# Mutating a minibinder against a polymerase nucleotidyl transferase domain

The target was a polymerase nucleotidyl transferase domain-containing protein from Spirochaetota, possibly just one domain of it: MDAFEKIRYNGIKIDKETITVIARKYGIKELSVFGSSIRDDFNENSDIDFLVVFDSSKEISLFDLLEIEQYFEDKLGRRVDLVEADGLVNPIRKKEILNTKMVLYVA

The starting binder was an 88-residue miniprotein: MSKEEKKKKLEKLVREVAKQVKEIEDLPPGKEPYIEAEIYDKFVKAEEKGLPFEEAIEELSKNFKNPDAVYKYLKRAQKDLEKLMKEE

Computed backbone of the complex, before any changes:
């Protein structure tokens, strides 16, 4: 099942063009969904969890992360948590996330 | 930028750091406000005492299970905060 189909089943509607706009602006190399966004226990109280990889040549501020989160929140109508792959330091959690994530965008 | 606008941006910045720290520390949902309060308190107290933010973030990071990873996010927050404070 394609990642867009999976999250659409949970009521998360976003197209690749919307992702491409913000990805080009901030140098996003890869964007994925993980966590409850791709599970059957997703509900109206769930945040949308995105895993992001930025181009290594880009210096991304925390205000940049906030702007990206706001962009997706405005488009999706619910809270978004943007998690940087480089911030995953727990190896068990990292392996779980990387093995279960569903990729939405690759530069 | 007004003092109130700067305060709101600081609060958003600290909230973002708390979200990232929660993920780094693999904490249960609902822990962000406690992390947020701890970070905010350290930054405000450092500013009130005229102390370098670098000392505050180094001290704060030692309280976490992953101090080097937490320090990196606190350092990014320091850089953003310094830019915010220079905006007149």

The site on the target included a hydrophobic helical patch of Leu62, Phe63, Leu65 and Leu66, with the loop residues Glu59, Ile60 and Ser61 before it and Glu69 after it. It continued along a strand from Val80 to Glu84, and on to Gly87, Val89, Asn90 and Arg93. The binder faced this surface with helices 1 and 4 and two loop residues.

All structures and binding effects here were predicted from computer models, and none was measured. Each step mutated the working design, the best one so far, and was compared with it. Mutations always refer to the binder.

## Step 1: K19S and K79H

K19S with K79H gave a large predicted loss. Binder Lys19, on helix 1, had formed salt bridges with the target's Glu69 and Asp81, whereas the short, neutral serine only grazed Asp81. On helix 4, Lys79 had no stable contact and histidine just brushed target Glu59. The missing salt bridges were the likelier cause, although the mutations were not separated.

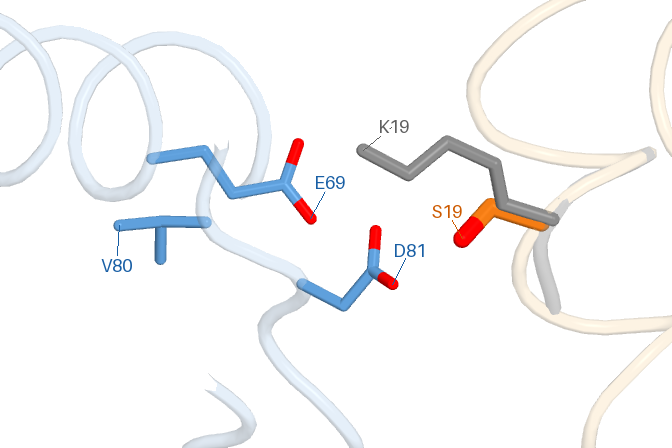
K19S near target Glu69, Val80 and Asp81, with the old side chain in gray, the new one in orange and target residues in blue. Throughout, dashed lines are the polar contacts of just the one model drawn; the text follows the consensus of the predictions, so the two can differ.

## Step 2: K12E, K19S and Y73R

The predicted loss from K12E, K19S and Y73R was large. The variant had no reliable modelled placement, so only the old contacts could guide interpretation. Binder Lys12 had hardly reached target Leu66, but Lys19's salt bridges were again removed. So was the ring of binder Tyr73, on helix 4, which had packed against target Leu62 and Glu84 and hydrogen-bonded to the latter.

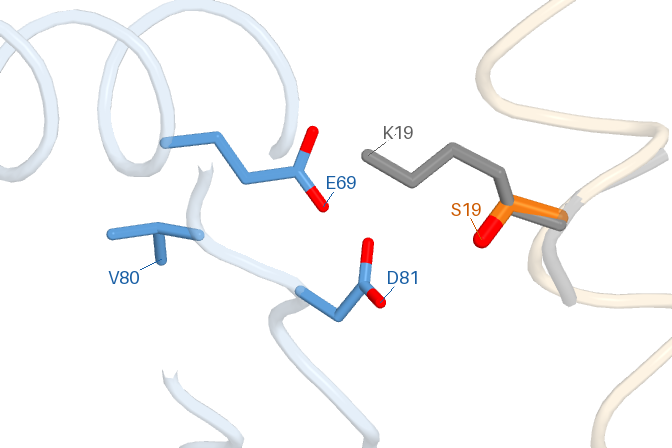
K19S, overlaid on the earlier design's pose, near target Glu69, Val80 and Asp81.

## Step 3: Y73F and R76F

Y73F and R76F produced a large predicted loss, with no dependable pose. Binder Arg76 had hydrogen-bonded to the backbone of target Ile60, packed against Leu62 and formed a salt bridge with Glu84. Two phenylalanines could supply hydrophobic surface, but neither could act as a polar partner for Glu84, which may explain the result.

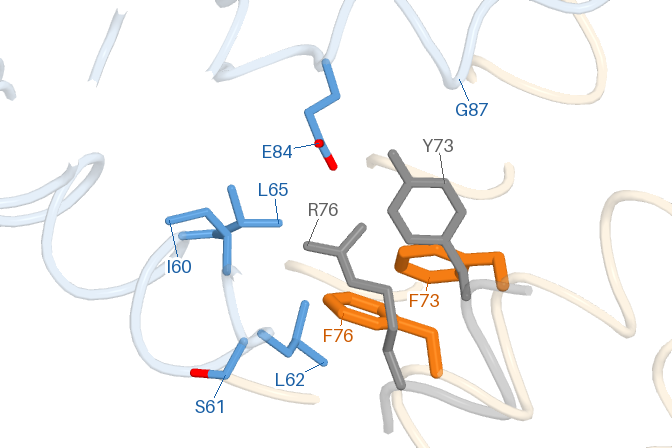
Y73F and R76F with target Ile60, Ser61, Leu62, Leu65, Glu84 and Gly87.

## Step 4: N66H, A69K and D80N

Combining N66H, A69K and D80N led to a large predicted loss, and the complex could not be modelled with confidence. The binder's loop residue Asn66 and helix 4 residue Ala69 had both rested on target Val89. Binder Asp80 had hydrogen-bonded to the backbone of target Leu62 and Phe63. A carboxylate suits the exposed backbone NH groups at the start of a helix, so neutralizing it may have hurt, as may placing lysine beside Val89.

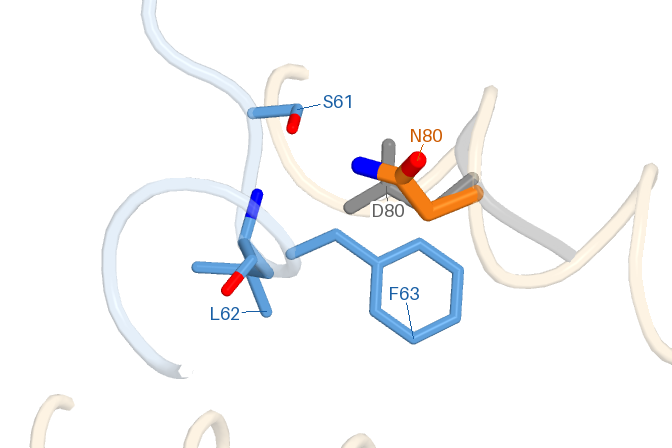
D80N beside target Ser61, Leu62 and Phe63.

## Step 5: L13R, E16W and N66G

L13R, E16W and N66G also brought a large predicted loss and an uncertain pose. On helix 1, binder Leu13 had packed against target Leu62 and Phe63, and Glu16 against Leu66. Arginine introduced a charge where the hydrophobic patch had met a nonpolar partner, a plausible cause. Glycine also removed the side chain that had touched target Val89.

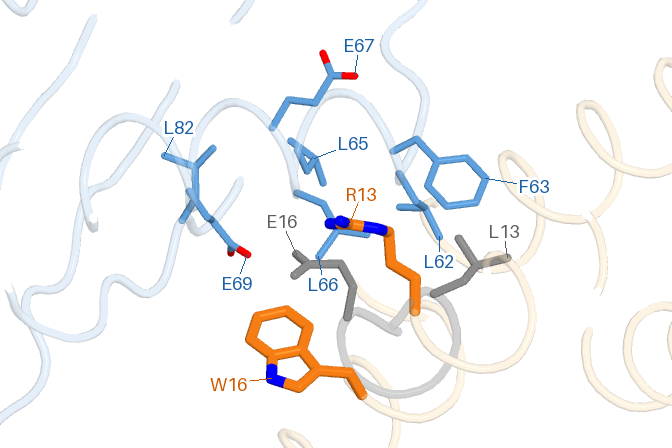
L13R and E16W, overlaid on the earlier design's pose, near target Leu62, Phe63, Leu66 and Glu69.

## Step 6: E16K, D26T and D80E

E16K, D26T and D80E resulted in a predicted loss. Binder Glu16 had sat near the like-charged target Glu69. Lysine formed salt bridges with Glu69 and Asp81 and hydrogen-bonded to the Leu82 backbone, but binder Lys19 lost its own bridge to Asp81.

In the binder's loop, Thr26 kept Asp26's hydrogen bond to target Asn90 while giving up the packing and salt bridge with Arg93. Glu80 still touched target Phe63 but lacked Asp80's backbone hydrogen bonds. These costs apparently outweighed the new charge pairing.

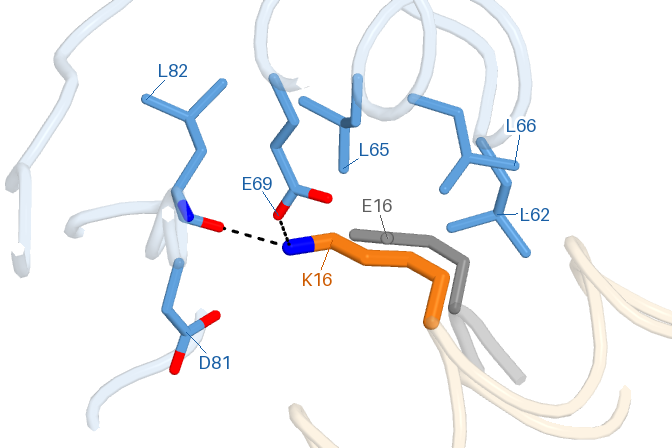
E16K among target Leu62, Leu65, Leu66, Glu69, Asp81 and Leu82.

## Step 7: L13H, E16Q and A77I

With L13H, E16Q and A77I came a large predicted loss, and no trustworthy placement. Binder Ala77, on helix 4, had only skimmed target Leu62, and isoleucine may have crowded that spot. Glutamine removed a charge near target Glu69, but histidine put a polar ring in place of Leu13, probably a poor match for target Leu62 and Phe63.

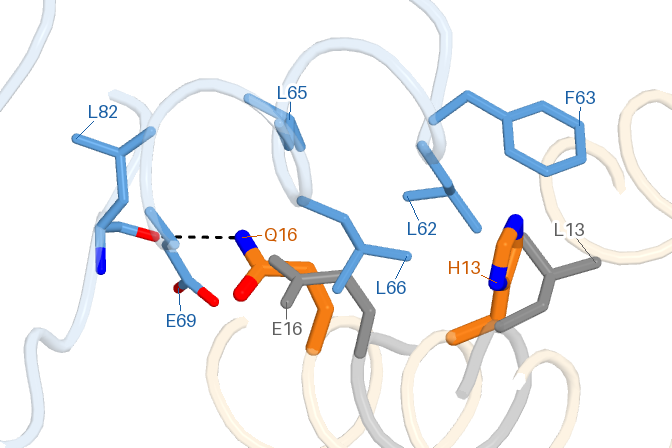
L13H and E16Q with target Leu62, Phe63, Leu65, Leu66, Glu69 and Leu82.

## Step 8: V17E and E23D

The helix 1 pair V17E and E23D caused a large predicted loss, leaving the pose unresolved. Binder Val17 had lain at the edge of target Leu62, an unpromising place for a carboxylate. Binder Glu23 had packed against target Val83 and formed a salt bridge with Arg93, contacts that the shorter aspartate might not have reached.

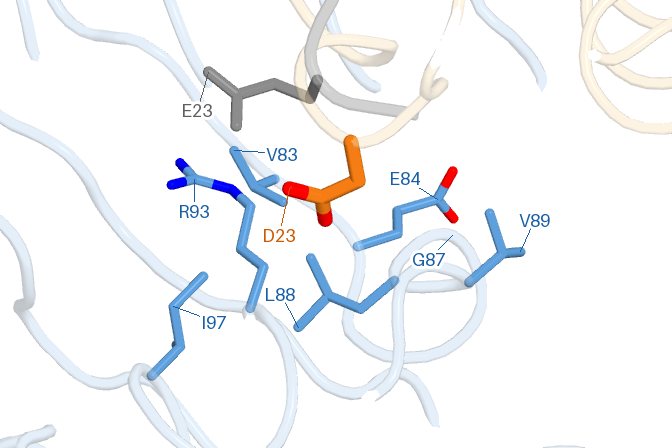
E23D, overlaid on the earlier design's pose, near target Val83, Glu84, Val89 and Arg93.

## Step 9: K19H and N66Y

K19H and N66Y left predicted binding essentially unchanged, and were not kept. Binder His19 packed against target Asp81 but formed neither of lysine's salt bridges. Binder Tyr66 retained the contact with target Val89 and added Asn90. The extra packing may have compensated; either way, the salt bridges were dispensable in this combination.

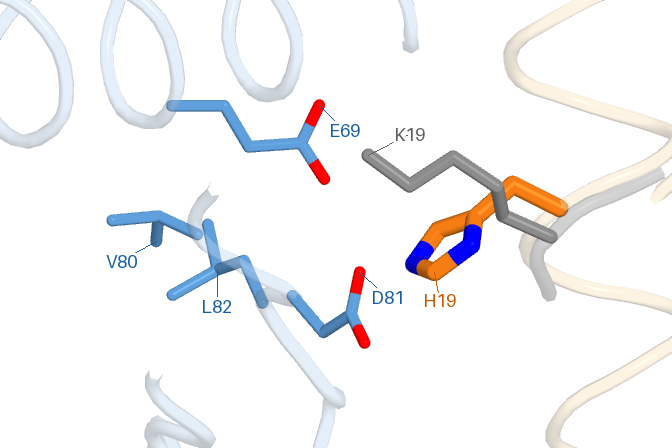
K19H beside target Glu69, Val80, Asp81 and Leu82.

## Step 10: L13S and K19E

A large predicted loss followed L13S and K19E, with no convincing model of the complex. Serine removed most of the binder side chain that had covered target Leu62 and Phe63. Glutamate at position 19 would have faced the target's Glu69 and Asp81, turning attraction into repulsion. Either change could have been responsible.

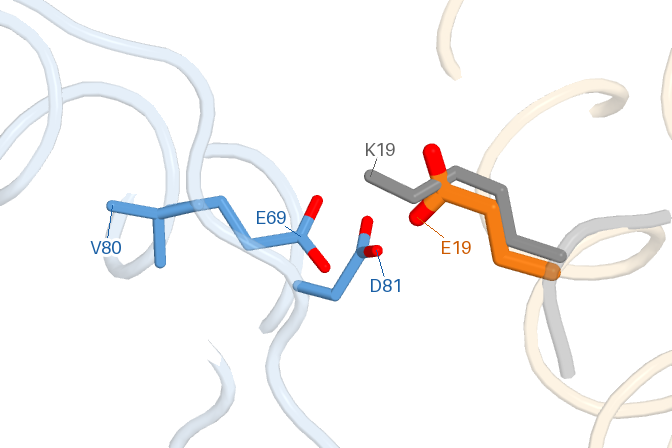
K19E, overlaid on the earlier design's pose, near target Glu69, Val80 and Asp81.

## Step 11: R76M and D80M

R76M together with D80M gave a large predicted loss and no reliable pose. Methionine could in principle pack against target Leu62 or Phe63. It could not, however, replace the binder's hydrogen bonds to the backbone of Ile60, Leu62 and Phe63, or the salt bridge with Glu84. Those polar links probably helped position helix 4.

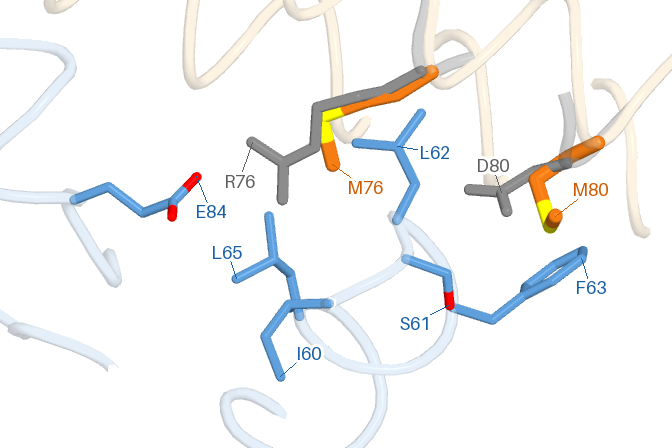
R76M and D80M with target Ile60, Ser61, Leu62, Phe63, Leu65 and Glu84.

## Step 12: L13H and I24A

For L13H and I24A the predicted loss was large, and the binder's placement was doubtful. Binder Ile24, on helix 1, had made only glancing contact with target Gly87 and Val89. Leu13 had packed more substantially, against target Leu62 and Phe63, making its replacement the stronger suspect.

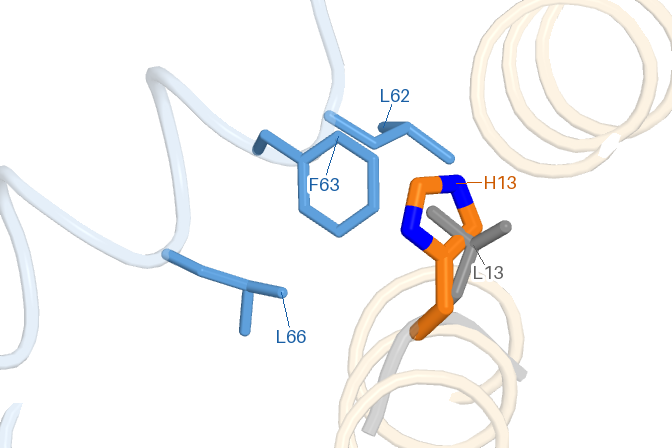
L13H facing target Leu62, Phe63 and Leu66.

## Step 13: E16W and A69L

E16W and A69L amounted to a predicted loss. Binder Trp16 extended glutamate's packing on target Leu66 to Leu62, Leu65 and Leu82, while Leu69 touched Val89 as alanine had. Although some contacts appeared elsewhere, binder Gln20 lost its hydrogen bond to the target Leu82 backbone, and Glu23 and Asp26 stopped packing against Val83 and Arg93, respectively. The added bulk may have shifted helix 1.

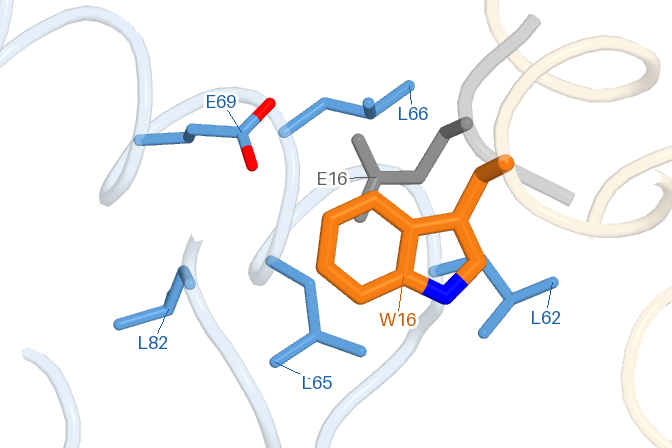
E16W among target Leu62, Leu65, Leu66, Glu69 and Leu82.

## Step 14: K9Y, D26S and Y73L

K9Y, D26S and Y73L made no appreciable difference to predicted binding and were set aside. On helix 1, binder Tyr9 packed against target Phe63 as lysine had. Ser26 kept the hydrogen bond to target Asn90 but not the Arg93 contacts, and Leu73 kept Leu62 but not Glu84. Gln20's backbone bond also disappeared, while binder Asp80 gained a hydrogen bond to target Ser61. The contacts did not clearly explain the even outcome.

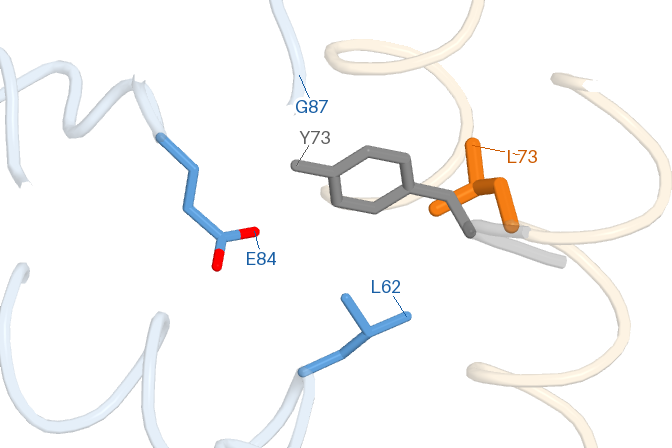
Y73L beside target Leu62, Glu84 and Gly87.

## Step 15: K9R, K12E and D26E

K9R, K12E and D26E delivered a predicted gain, and this variant became the working design. Binder Arg9 maintained the packing against target Phe63, and Glu12 packed against Leu66, which lysine had only grazed. Glu26 kept the hydrogen bond to target Asn90 and packed against both Asn90 and Arg93, though without the salt bridge.

Binder Glu16 and Ala69 lost their packing on target Leu66 and Val89, respectively. A better fit at the edges of the site may have outweighed this, but no single mutation could be credited.

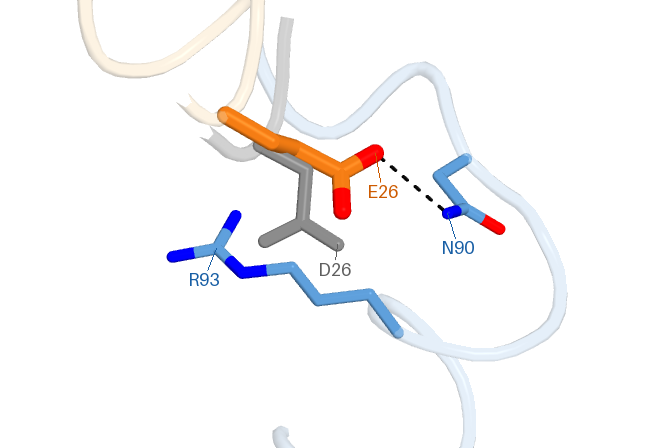
D26E beside target Asn90 and Arg93.

## Step 16: E12D, K19R and Y73K

On the new working design, E12D, K19R and Y73K produced a large predicted loss, with no credible pose. Aspartate shortened the binder side chain that reached target Leu66. Arginine kept Lys19's charge but might not have fitted its contacts, which now included a hydrogen bond to the target Val80 backbone. Lysine at 73, like arginine earlier, put a charge beside target Leu62.

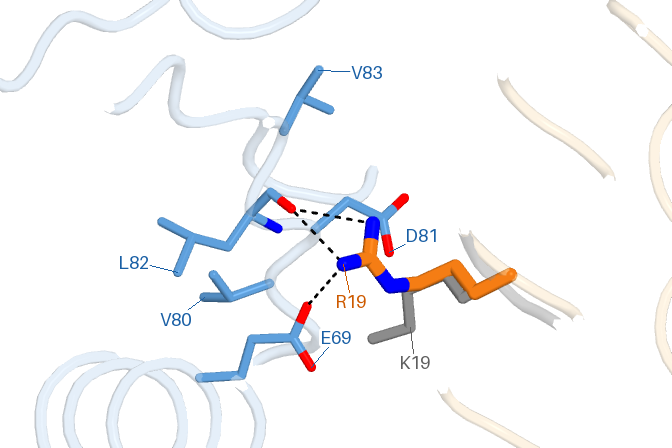
K19R with target Glu69, Val80, Asp81, Leu82 and Val83.

## Step 17: L10F and E23L

L10F and E23L yielded a predicted gain, and both were carried forward. Binder position 10, on helix 1, had no lasting target contact with either side chain. Leu23 gave up glutamate's packing on target Val83 and salt bridge with Arg93, and only brushed Asp81, Leu82 and Val83. The contacts did not explain the gain. Removing a negative charge near Asp81 was one possibility, and better packing within the binder another.

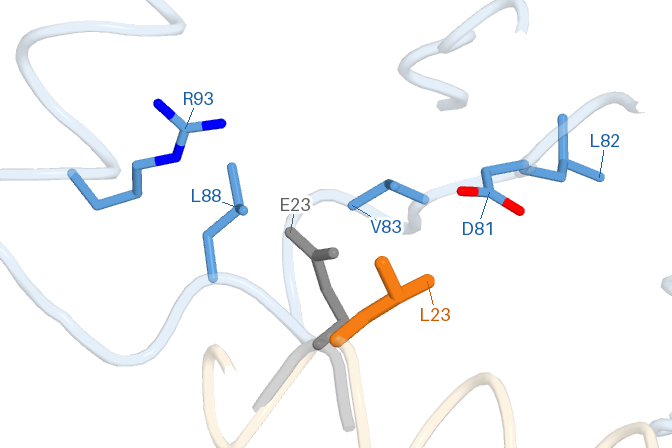
E23L near target Asp81, Leu82, Val83, Leu88 and Arg93.

## Step 18: R76K and D80L

The result of R76K and D80L was a large predicted loss, with the pose undetermined. Lysine preserved the charge of binder Arg76, but might not have spanned the target's Ile60 backbone and Glu84 as the broad guanidinium group had. Leucine could not reproduce binder Asp80's hydrogen bond to the target Leu62 backbone.

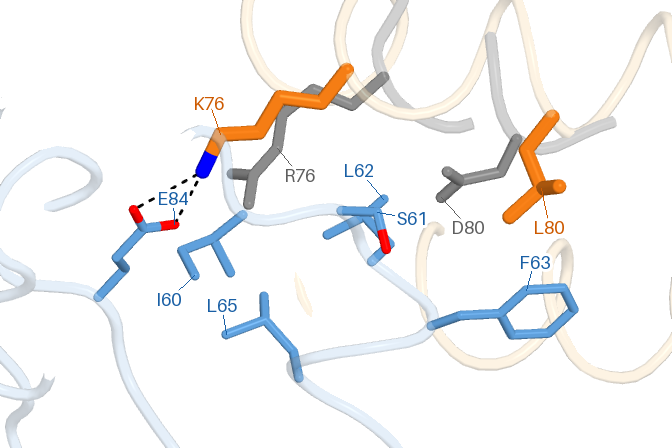
R76K and D80L with target Ile60, Ser61, Leu62, Phe63, Leu65 and Glu84.

## Step 19: I24A and K79R

I24A and K79R gave a predicted loss. In the working design, binder Ile24 now packed against target Gly87, and Lys79 formed a salt bridge with target Glu59. Alanine only skimmed Gly87 and Val89, and arginine found no consistent partner. Renewed packing of binder Ala69 against Val89 apparently did not make up for these changes.

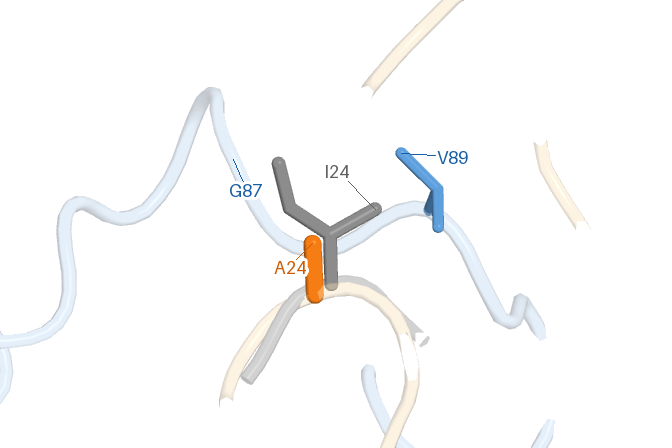
I24A beside target Gly87 and Val89.

## The final design

The best design was that of step 17, carrying K9R, L10F, K12E, E23L and D26E. It showed a large predicted gain over the start and had a confidently modelled interface.

Its sequence was: MSKEEKKKRFEELVREVAKQVKLIEELPPGKEPYIEAEIYDKFVKAEEKGLPFEEAIEELSKNFKNPDAVYKYLKRAQKDLEKLMKEE

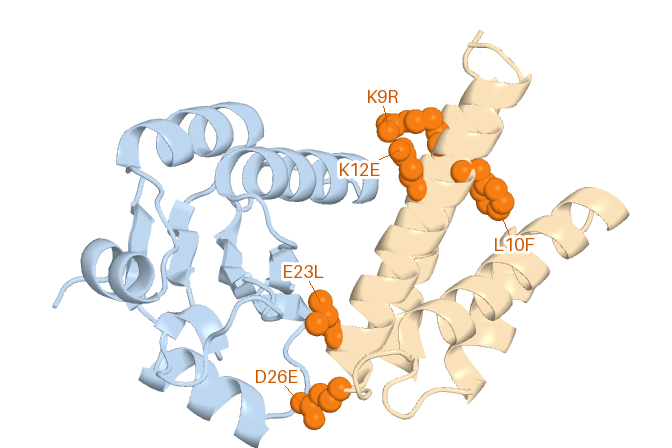
The final complex, with the target in pale blue, the binder in pale orange and side chains that differ from the start as orange spheres.

## What the predictions favored at this site

Every step combined mutations, so these preferences were inferences. The predictions favored nonpolar binder residues, Leu13 and Val17, against the target's Leu62 and Phe63 patch, with the long side chains of Arg9, Glu12 and Glu16 covering Phe63 and Leu66. Polar or charged replacements at 13 or 17 always accompanied large predicted losses.

On helix 4, they favored Arg76 and Asp80, which bonded to the target backbone around Ile60 and Leu62, with Arg76 also pairing with Glu84. Every variant that altered either showed a predicted loss. Binder position 73 suited an uncharged side chain against target Leu62, with tyrosine retained and leucine tolerated in one combination.

Binder Lys19 matched the target's acidic Glu69 and Asp81, although histidine was tolerated alongside Tyr66, and Gln20 bonded to the Leu82 backbone. At the margins, the favored binder had Leu23 near the target strand, Ile24 against Gly87, Glu26 hydrogen-bonded to Asn90, Asn66 against Val89 and Lys79 paired with Glu59. Salt bridges to Arg93 were not needed.

The predictions argued against serine or glutamate at binder position 19, a positive charge at 73, and hydrophobic replacements for 76 and 80. They also cautioned against chasing extra contacts at 16, where both lysine and tryptophan touched more of the target yet belonged to variants with weaker predicted binding.